The target is a bacterial YraN family protein: MNMKNLYLYGKLFTEDFFTNMKNLGKITESIAEKFLIKNGYKILEKNYWLKRYGEIDIIAKKDKIYYFYEVKALKENSIFDPSIHYSSQKKKRLEKLVLYYTNKHNIDEYIRGLITIKIGKKIKIKKYENV

The starting binder is a nanobody, numbered sequentially along its chain: QVQLQESGGGLVQAGGSLRLSCAASGTISRIVRSGWYRQAPGKEREFVATINIFGDTTYADSVKGRFTISRDNAKNTVYLQMNSLKPEDTAVYYCAVFIGGARSVRYWGQGTQVTVSS

The two are predicted to dock like this:
Amino acid sequence: MNMKNLYLYGKLFTEDFFTNMKNLGKITESIAEKFLIKNGYKILEKNYWLKRYGEIDIIAKKDKIYYFYEVKALKENSIFDPSIHYSSQKKKRLEKLVLYYTNKHNIDEYIRGLITIKIGKKIKIKKYENV
Amino acid sequence: QVQLQESGGGLVQAGGSLRLSCAASGTISRIVRSGWYRQAPGKEREFVATINIFGDTTYADSVKGRFTISRDNAKNTVYLQMNSLKPEDTAVYYCAVFIGGARSVRYWGQGTQVTVSS
């Protein structure tokens, strides 16, 4: 079986890179999680699923504010506009998920955000808030 | 942009009841949650109850079974029915509303005094 694991990020491009899209998504989310932890966030949930309303990739907290982050991998050299990323139906489902979670946990302050990650020679991370 | 007007506070004997009202005006179409908080002298403001636009409610443990939050959408008014009142319920009660979207925004009312005598 494959025992060649795995280095982080720049070294995974050997035997299994192109045959496992699930690994890319997992790597992307791991990068986002580590980035948030390094910047003082406490991770509360990963891949939070709520029937009818879908999933949010990371729920985190910093300084009494709760953050609901999606994580998106981008192609190297792509141009990304966060203002057109969300369809109106996706926004409605995210809003309902956030309302459910914040009501359940008595959360007063929250921000929705997006973390984009480009994996190339270097890893480029951008964080967008109030999306 | 949102104005809140509380009413219904006052002095009541222990075991009694009061009904608080919070009327909202202004840019109210995006209110996604409304609630009541209270603050006794020398204490931090504490959560009492919330109701969202879906009708889901949440209560502090100290008031469950005694207090009921409700909403009249035609009047843009949220109510707090307080039954079996105790002296420890004495506080200034504040209405709050939350505007939904990409981030939360909260507006407070001015507060209404509730005093429960023994």

All structures and binding outcomes here are computed predictions, not laboratory measurements.

Does the p.Arg103Met variant of the binder hold the target more tightly than the starting design? No; predicted binding is weaker, and the change is dropped. Arg103, in the binder's CDR3 loop, rests against target Ile111, whereas the methionine candidate has no reliable placement on the target. Methionine could also offer isoleucine a nonpolar surface, so the result suggests that arginine's length or charged tip matters as well.

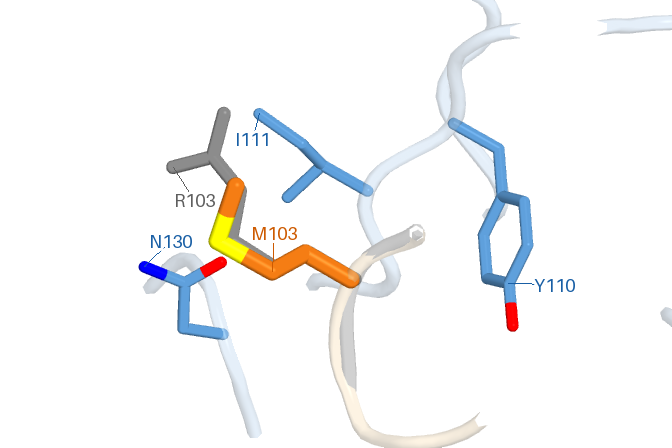
The p.Arg103Met change, with the old side chain in gray, the new one in orange, and target Tyr110, Ile111 and Asn130 in blue. Dashes in these pictures mark polar contacts in a single prediction; a bond that most other predictions lack is treated as absent in the text.

What is the call on p.Ala102Ser: keep, cut or indifferent? Cut; predicted binding worsens sharply. Ala102 of CDR3 makes a backbone-to-backbone hydrogen bond with target Arg112 and nestles against target Asn130 and Val131. With serine, no convincing complex emerges. Backbone pairing holds two chains close together, which may leave little room for even an added hydroxyl.

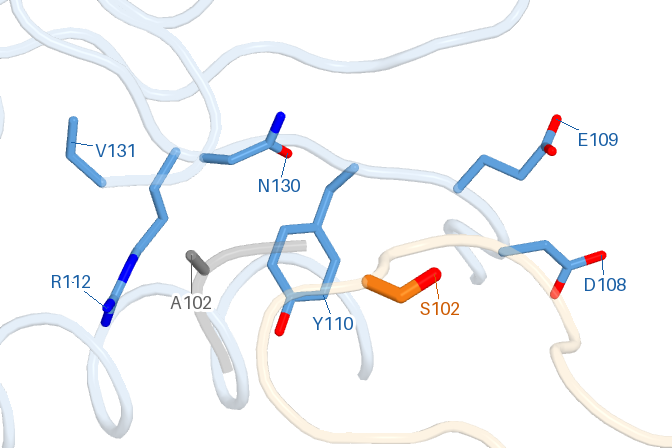
The p.Ala102Ser variant laid onto the earlier pose, near target Arg112, Asn130 and Val131.

What is the expected effect of p.Phe98Ile on binding? Essentially none, so the starting design stays. Phe98 of CDR3 lies against target Asp108, and isoleucine preserves that contact. An aromatic ring appears unnecessary here, since a smaller, branched hydrophobic side chain serves about equally well.

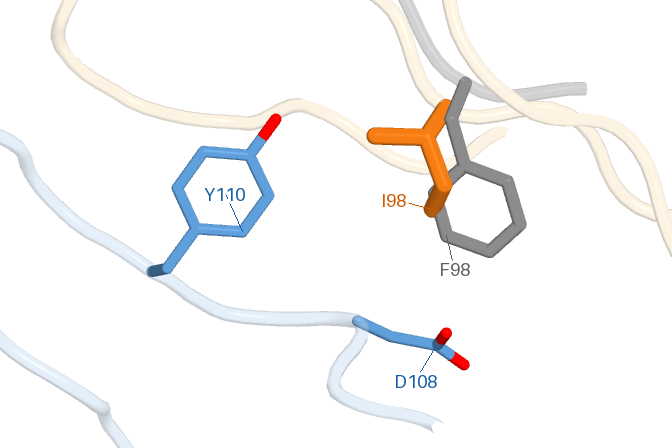
The p.Phe98Ile change beside target Asp108 and Tyr110.

Is the combination of p.Phe54Met, p.Asp56Pro and p.Ser104Thr neutral as far as binding goes? No, it is predicted to be highly detrimental and is discarded. In the binder's CDR2, Phe54 leans on target Lys96 and Leu99, while Asp56 grazes target Asn103. Ser104 of CDR3 hydrogen-bonds to the backbone of target Asp108 and Tyr110. The candidate's position on the target is uncertain. Losing the ring, constraining the loop with proline or crowding the backbone with threonine's methyl group could each contribute, and their effects cannot be separated.

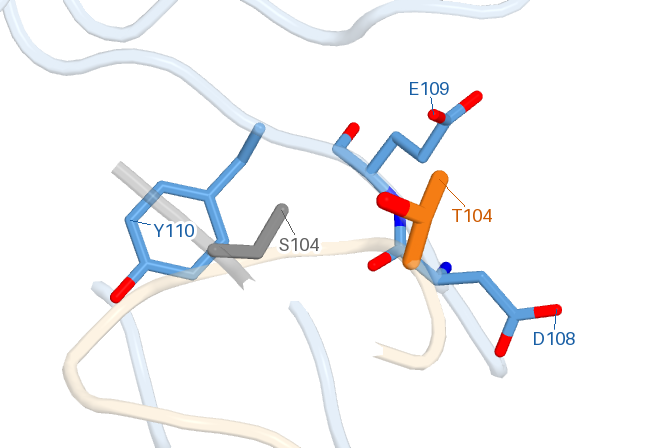
The p.Ser104Thr change laid onto the earlier pose, with target Asp108, Glu109 and Tyr110.

Does p.Ser104Trp give tighter binding than the best design so far? No; modelled binding is much weaker, and serine stays. Besides its side-chain hydrogen bonds, binder Ser104 pairs its backbone with that of target Tyr110, a strand residue, and fits closely against it. The tryptophan candidate finds no dependable binding position. A large indole probably cannot fit so near the strand, nor replace the hydroxyl's bonds.

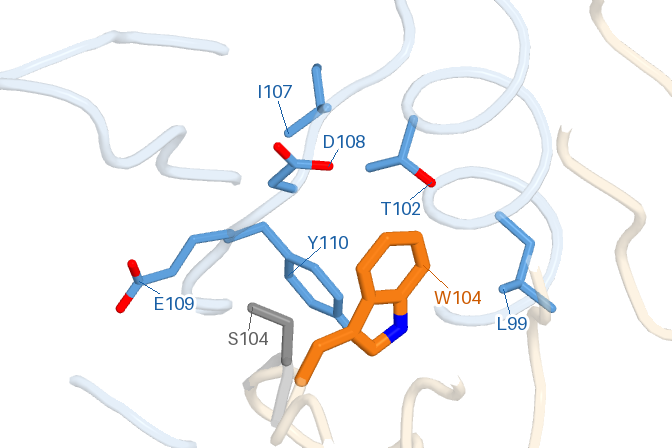
The p.Ser104Trp change among target Leu99, Thr102, Ile107, Asp108 and Tyr110.

Should p.Asn52Val, p.Thr58Ser and p.Arg103Asn, made together, be kept or cut? Cut; computed binding worsens. In CDR2, Asn52 brushes target Asn103 and Thr58 hydrogen-bonds to that residue's backbone and side chain, while binder Arg103 meets target Ile111. The new contacts cannot be modelled reliably. Removing the arginine is a plausible cause, given the methionine result, but either CDR2 change could share the blame.

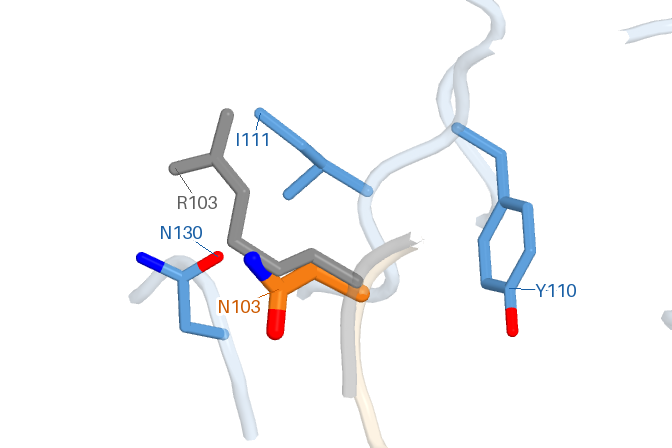
The p.Arg103Asn change near target Tyr110, Ile111 and Asn130.

What should be expected from combining p.Arg33Ile, p.Thr58Ser and p.Gly100Leu? Diminished predicted binding, so the starting design remains. Arg33 of CDR1 forms a salt bridge with target Asp108 and a hydrogen bond to the backbone of target Ile107, neither of which an isoleucine side chain can supply. Binder Thr58 bonds to target Asn103, and Gly100 of CDR3 skims target Glu95 and Tyr110. The candidate has no clear bound arrangement. Lost polar contacts and a bulkier, less flexible CDR3 are both possible reasons.

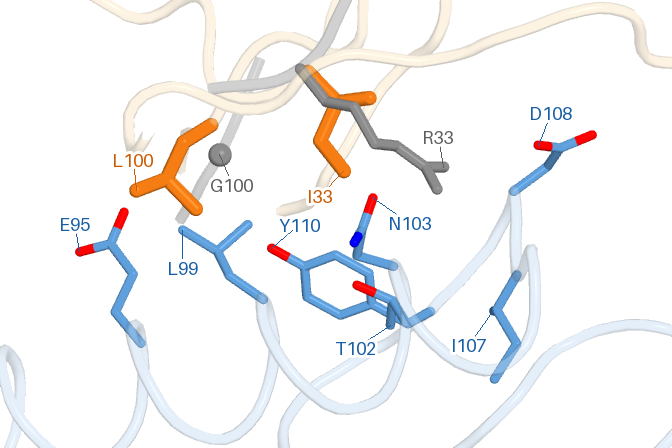
The p.Arg33Ile and p.Gly100Leu changes laid onto the earlier pose, with target Glu95, Ile107, Asp108 and Tyr110.

Is p.Thr57Ile a neutral change? No, it is predicted to be beneficial, and this candidate becomes the best design so far. Thr57 of CDR2 has no lasting contact with the target, and isoleucine only just reaches target Asn103. Elsewhere, binder Thr50 settles against that asparagine, while binder Arg33 loses its salt bridge to target Asp108. These contacts do not readily explain the gain, which may come indirectly from how CDR2 sits.

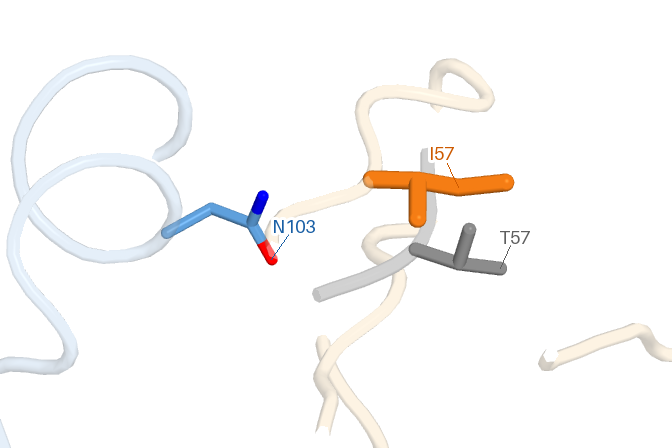
The p.Thr57Ile change beside target Asn103.

With Ile57 in place, does p.Thr50Glu make the binder grip more tightly? No; predicted binding is far weaker, and threonine is retained. Thr50 of CDR2 both touches and hydrogen-bonds to Asn103 on the target's helix. Glutamate leaves the complex poorly defined. Its longer, charged side chain is likely a bad match for a close contact with a neutral amide.

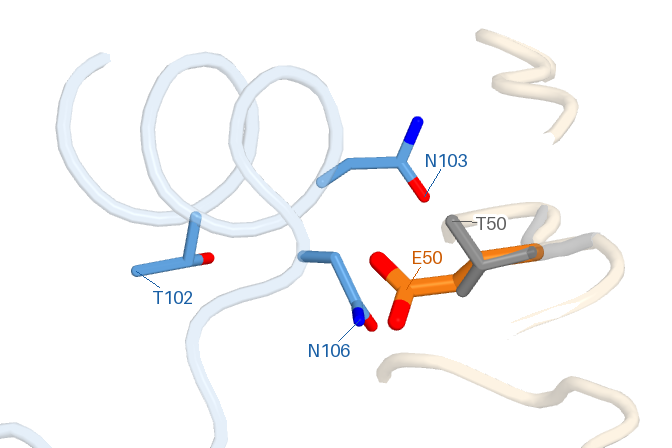
The p.Thr50Glu variant laid onto the earlier pose, near target Thr102, Asn103 and Asn106.

Keep, cut or indifferent: which fits p.Arg103Ser? Cut; modelled binding worsens greatly. In the best design so far, binder Arg103 lies along target Ile111 and hydrogen-bonds to target Asn130. The serine candidate cannot be placed with confidence. Serine is polar but short, and methionine long but nonpolar, so arginine may be favored for combining reach with hydrogen bonding.

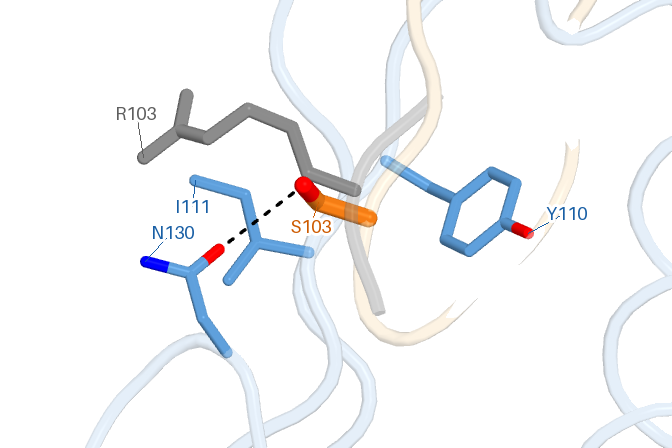
The p.Arg103Ser change with target Tyr110, Ile111 and Asn130.

How is p.Phe54Tyr expected to affect binding? It is expected to enhance it, and the change is carried forward. The CDR2 ring keeps its contacts with target Lys96 and Leu99, and tyrosine adds a hydrogen bond to target Glu95. A more polar residue may suit this charged stretch of helix, although the new bond need not itself be the cause.

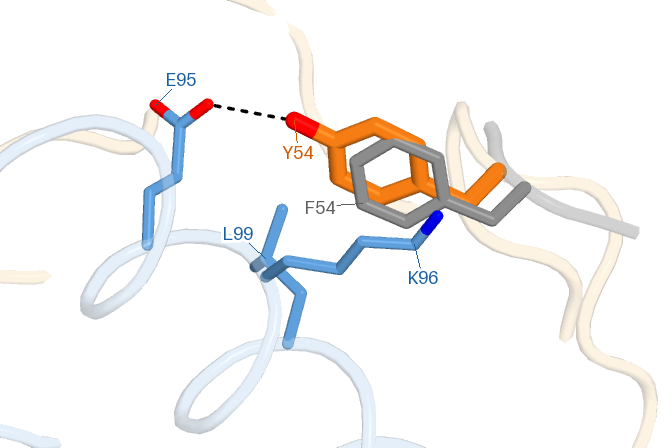
The p.Phe54Tyr change beside target Glu95, Lys96 and Leu99.

Is p.Tyr54Ser neutral as far as binding goes? Yes, it is predicted to be about neutral, so Tyr54 stays. Serine gives up tyrosine's contacts with target Glu95, Lys96 and Leu99 and makes no steady ones of its own. Binder Ile53 also leaves target Leu99, while target Asn103 loses its packing with binder Thr50 and a hydrogen bond from binder Thr58. The contacts do not explain why this costs so little, but neither the ring nor its bond to the glutamate seems essential.

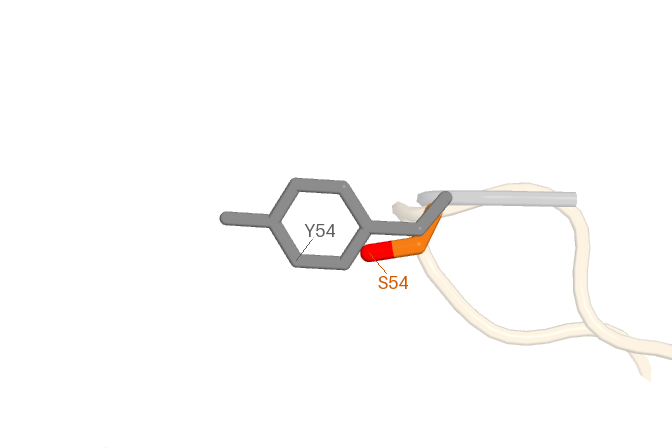
The p.Tyr54Ser change, with the old binder laid onto the new pose and no target residue close enough to draw.

Does the p.Ser104Lys candidate bind more tightly than the best design so far? No; computed binding is much weaker, and it is set aside. Binder Ser104 hydrogen-bonds to the backbone of target Asp108 and Tyr110, and with lysine no trustworthy complex is found. A positive charge might look attractive near target Asp108 and Glu109, but, as with tryptophan, the side chain is probably too large for a site suited to a small hydroxyl.

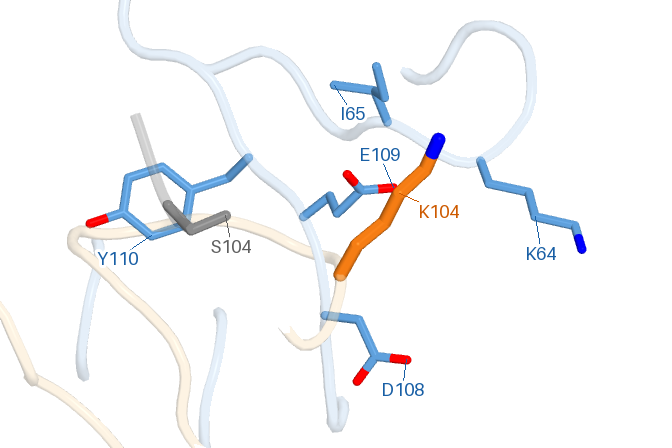
The p.Ser104Lys variant laid onto the earlier pose, with target Lys64, Ile65, Asp108, Glu109 and Tyr110.

What is the verdict on p.Ser29Asp: keep, cut or indifferent? Indifferent; predicted binding is flat, and the change is not adopted. Neither serine nor aspartate at this CDR1 position engages the target consistently, so the added charge presumably has little to attract or repel.

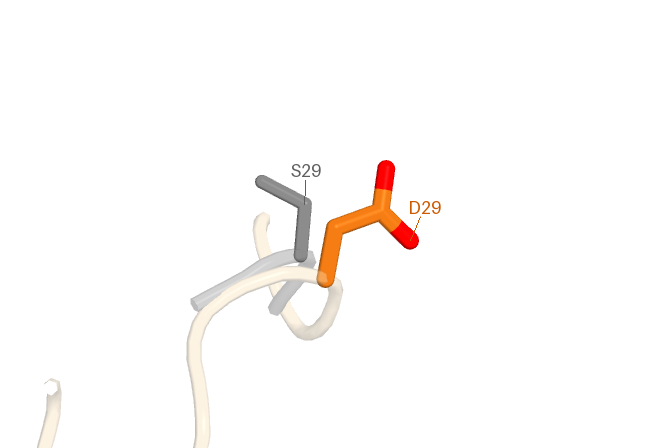
The p.Ser29Asp change, with no target residue near enough to draw.

What is the expected effect of p.Thr50Glu now that the binder carries Tyr54? It is expected to diminish binding greatly and is again rejected. Binder Thr50 sits snugly against target Asn103, which glutamate hardly touches. Binder Arg33 shifts from that asparagine to contact target Leu99 and hydrogen-bond with target Thr102, and the framework residues Tyr37 and Phe47 lose their contacts with target Asn106. This suggests that one ill-fitting side chain can unsettle the surrounding interface.

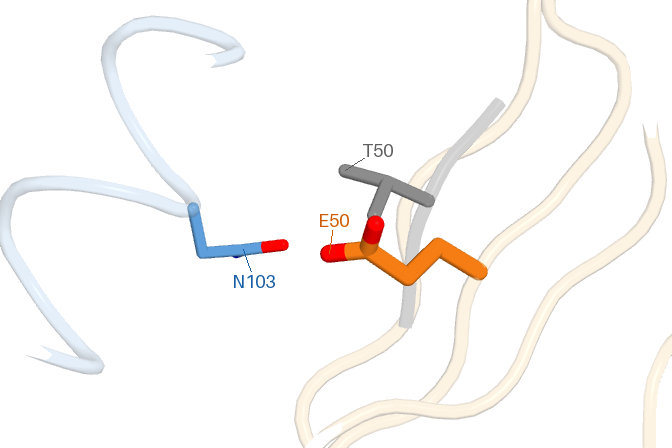
The p.Thr50Glu change beside target Asn103.

Taken together, are p.Phe98Ile, p.Ala102Gly and p.Arg106Leu neutral? No, they are predicted to be beneficial, and all three CDR3 changes are kept. Binder Ile98 touches target Tyr110 as well as Asp108. Binder Gly102 retains the backbone pairing with target Arg112 and trades alanine's packing against target Asn130 and Val131 for a backbone hydrogen bond to that asparagine. Binder Leu106 stays against target Asp108, without arginine's salt bridge.

Along the target's helix, binder Arg33 gains a bond to the backbone of Thr102, and binder Tyr54 and Thr58 close on target Glu95 and Asn103, respectively, while binder Thr50, Asn52 and Ile53 lose packing contacts. Glycine's small size may help where serine did poorly, but no single change can take the credit. Only p.Phe98Ile has been tried alone, with a neutral result in the starting design.

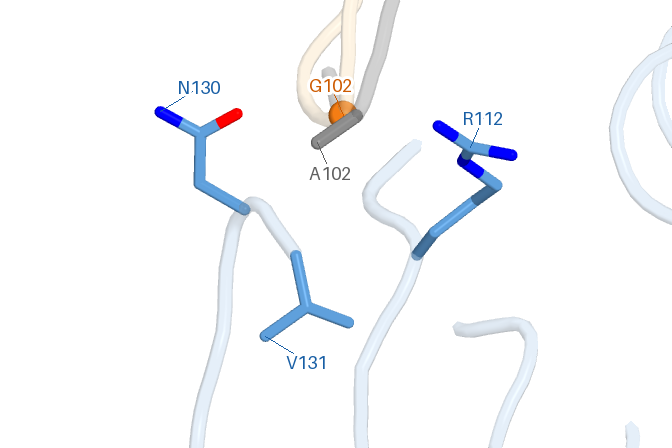
The p.Ala102Gly change with target Arg112, Asn130 and Val131.

Does p.Ile51Asn tighten binding relative to the best design so far? No; predicted binding is far weaker, and isoleucine stays. Ile51 of CDR2 makes only glancing contact with target Asn103, yet the asparagine candidate has no settled position on the target. So slight a contact cannot account for the loss. This residue usually faces a nanobody's core, where a polar amide might disturb the support for CDR2.

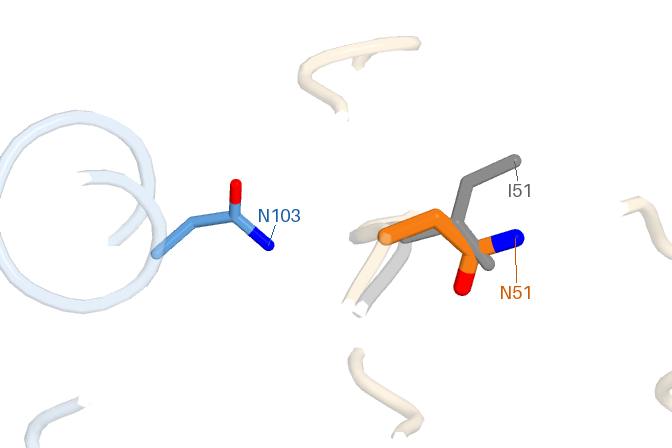
The p.Ile51Asn variant laid onto the earlier pose, near target Asn103.

Is the set of p.Val32Thr, p.Arg33Glu and p.Ser104Phe one to keep or cut? Cut; modelled binding worsens severely. In CDR1, Val32 rests on target Leu99, while Arg33 bonds to the backbone of target Thr102 and Ile107, lies against target Asn103 and pairs with target Asp108. Binder Ser104 holds the target backbone at Asp108 and Tyr110. No credible bound structure results. Threonine adds polarity to a hydrophobic contact, glutamate brings like charges together, and phenylalanine adds bulk at the strand, so any of them could be responsible.

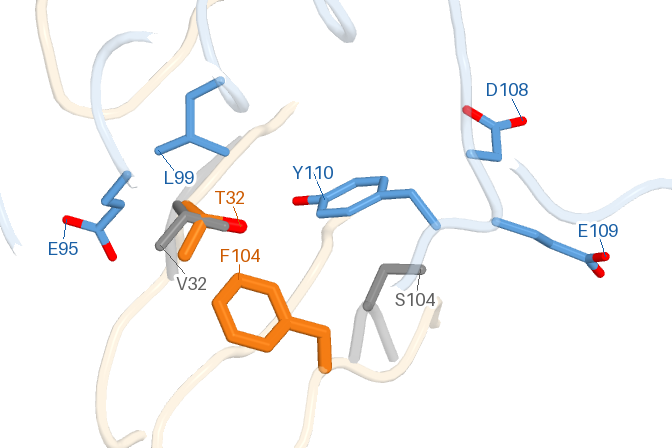
The p.Ser104Phe and p.Val32Thr changes laid onto the earlier pose, with target Glu95, Leu99, Asp108 and Tyr110.

The best design overall carries p.Phe54Tyr, p.Thr57Ile, p.Phe98Ile, p.Ala102Gly and p.Arg106Leu. It is predicted to bind far better than the starting design, with moderate confidence in the modelled interface.

Its sequence is: QVQLQESGGGLVQAGGSLRLSCAASGTISRIVRSGWYRQAPGKEREFVATINIYGDITYADSVKGRFTISRDNAKNTVYLQMNSLKPEDTAVYYCAVIIGGGRSVLYWGQGTQVTVSS

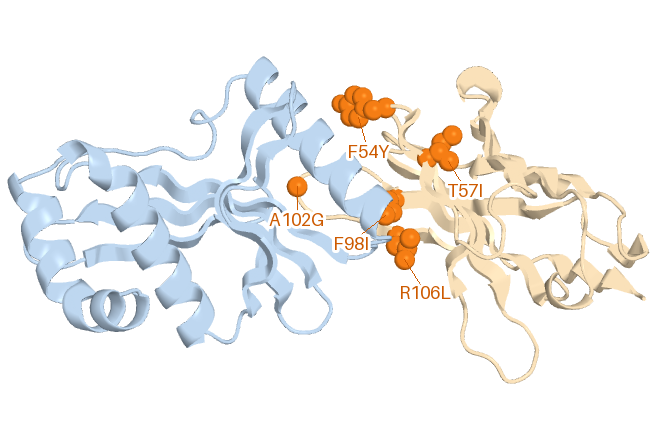
The whole final complex, with the target in pale blue, the binder in pale orange and side chains that differ from the start as orange spheres.

Against this target, the predictions favor a CDR3 that pairs its backbone with the strand residues Tyr110 and Arg112. That means serine at binder position 104, arginine at 103 to reach target Ile111 and Asn130, and glycine or alanine at 102. Binder position 98 accepts phenylalanine or isoleucine, and leucine serves at 106, at least alongside Ile98 and Gly102.

On the target's helix and the following loop, the favored design sets a hydrophobic Val32 against target Leu99, a positive Arg33 by target Asp108, and the small, neutral Thr50 and Thr58 around target Asn103. Its framework Tyr37 and Phe47 meet target Asn106. Of these binder positions, only 50 is tested alone, so the case for the others rests mainly on modelled contacts. The predictions also favor isoleucine at binder positions 51 and 57, and tyrosine over phenylalanine at 54, where serine does about as well as tyrosine.

In the binder, they argue against bulky residues at 104, serine at 102, replacing Arg103, glutamate at 50 and asparagine at 51.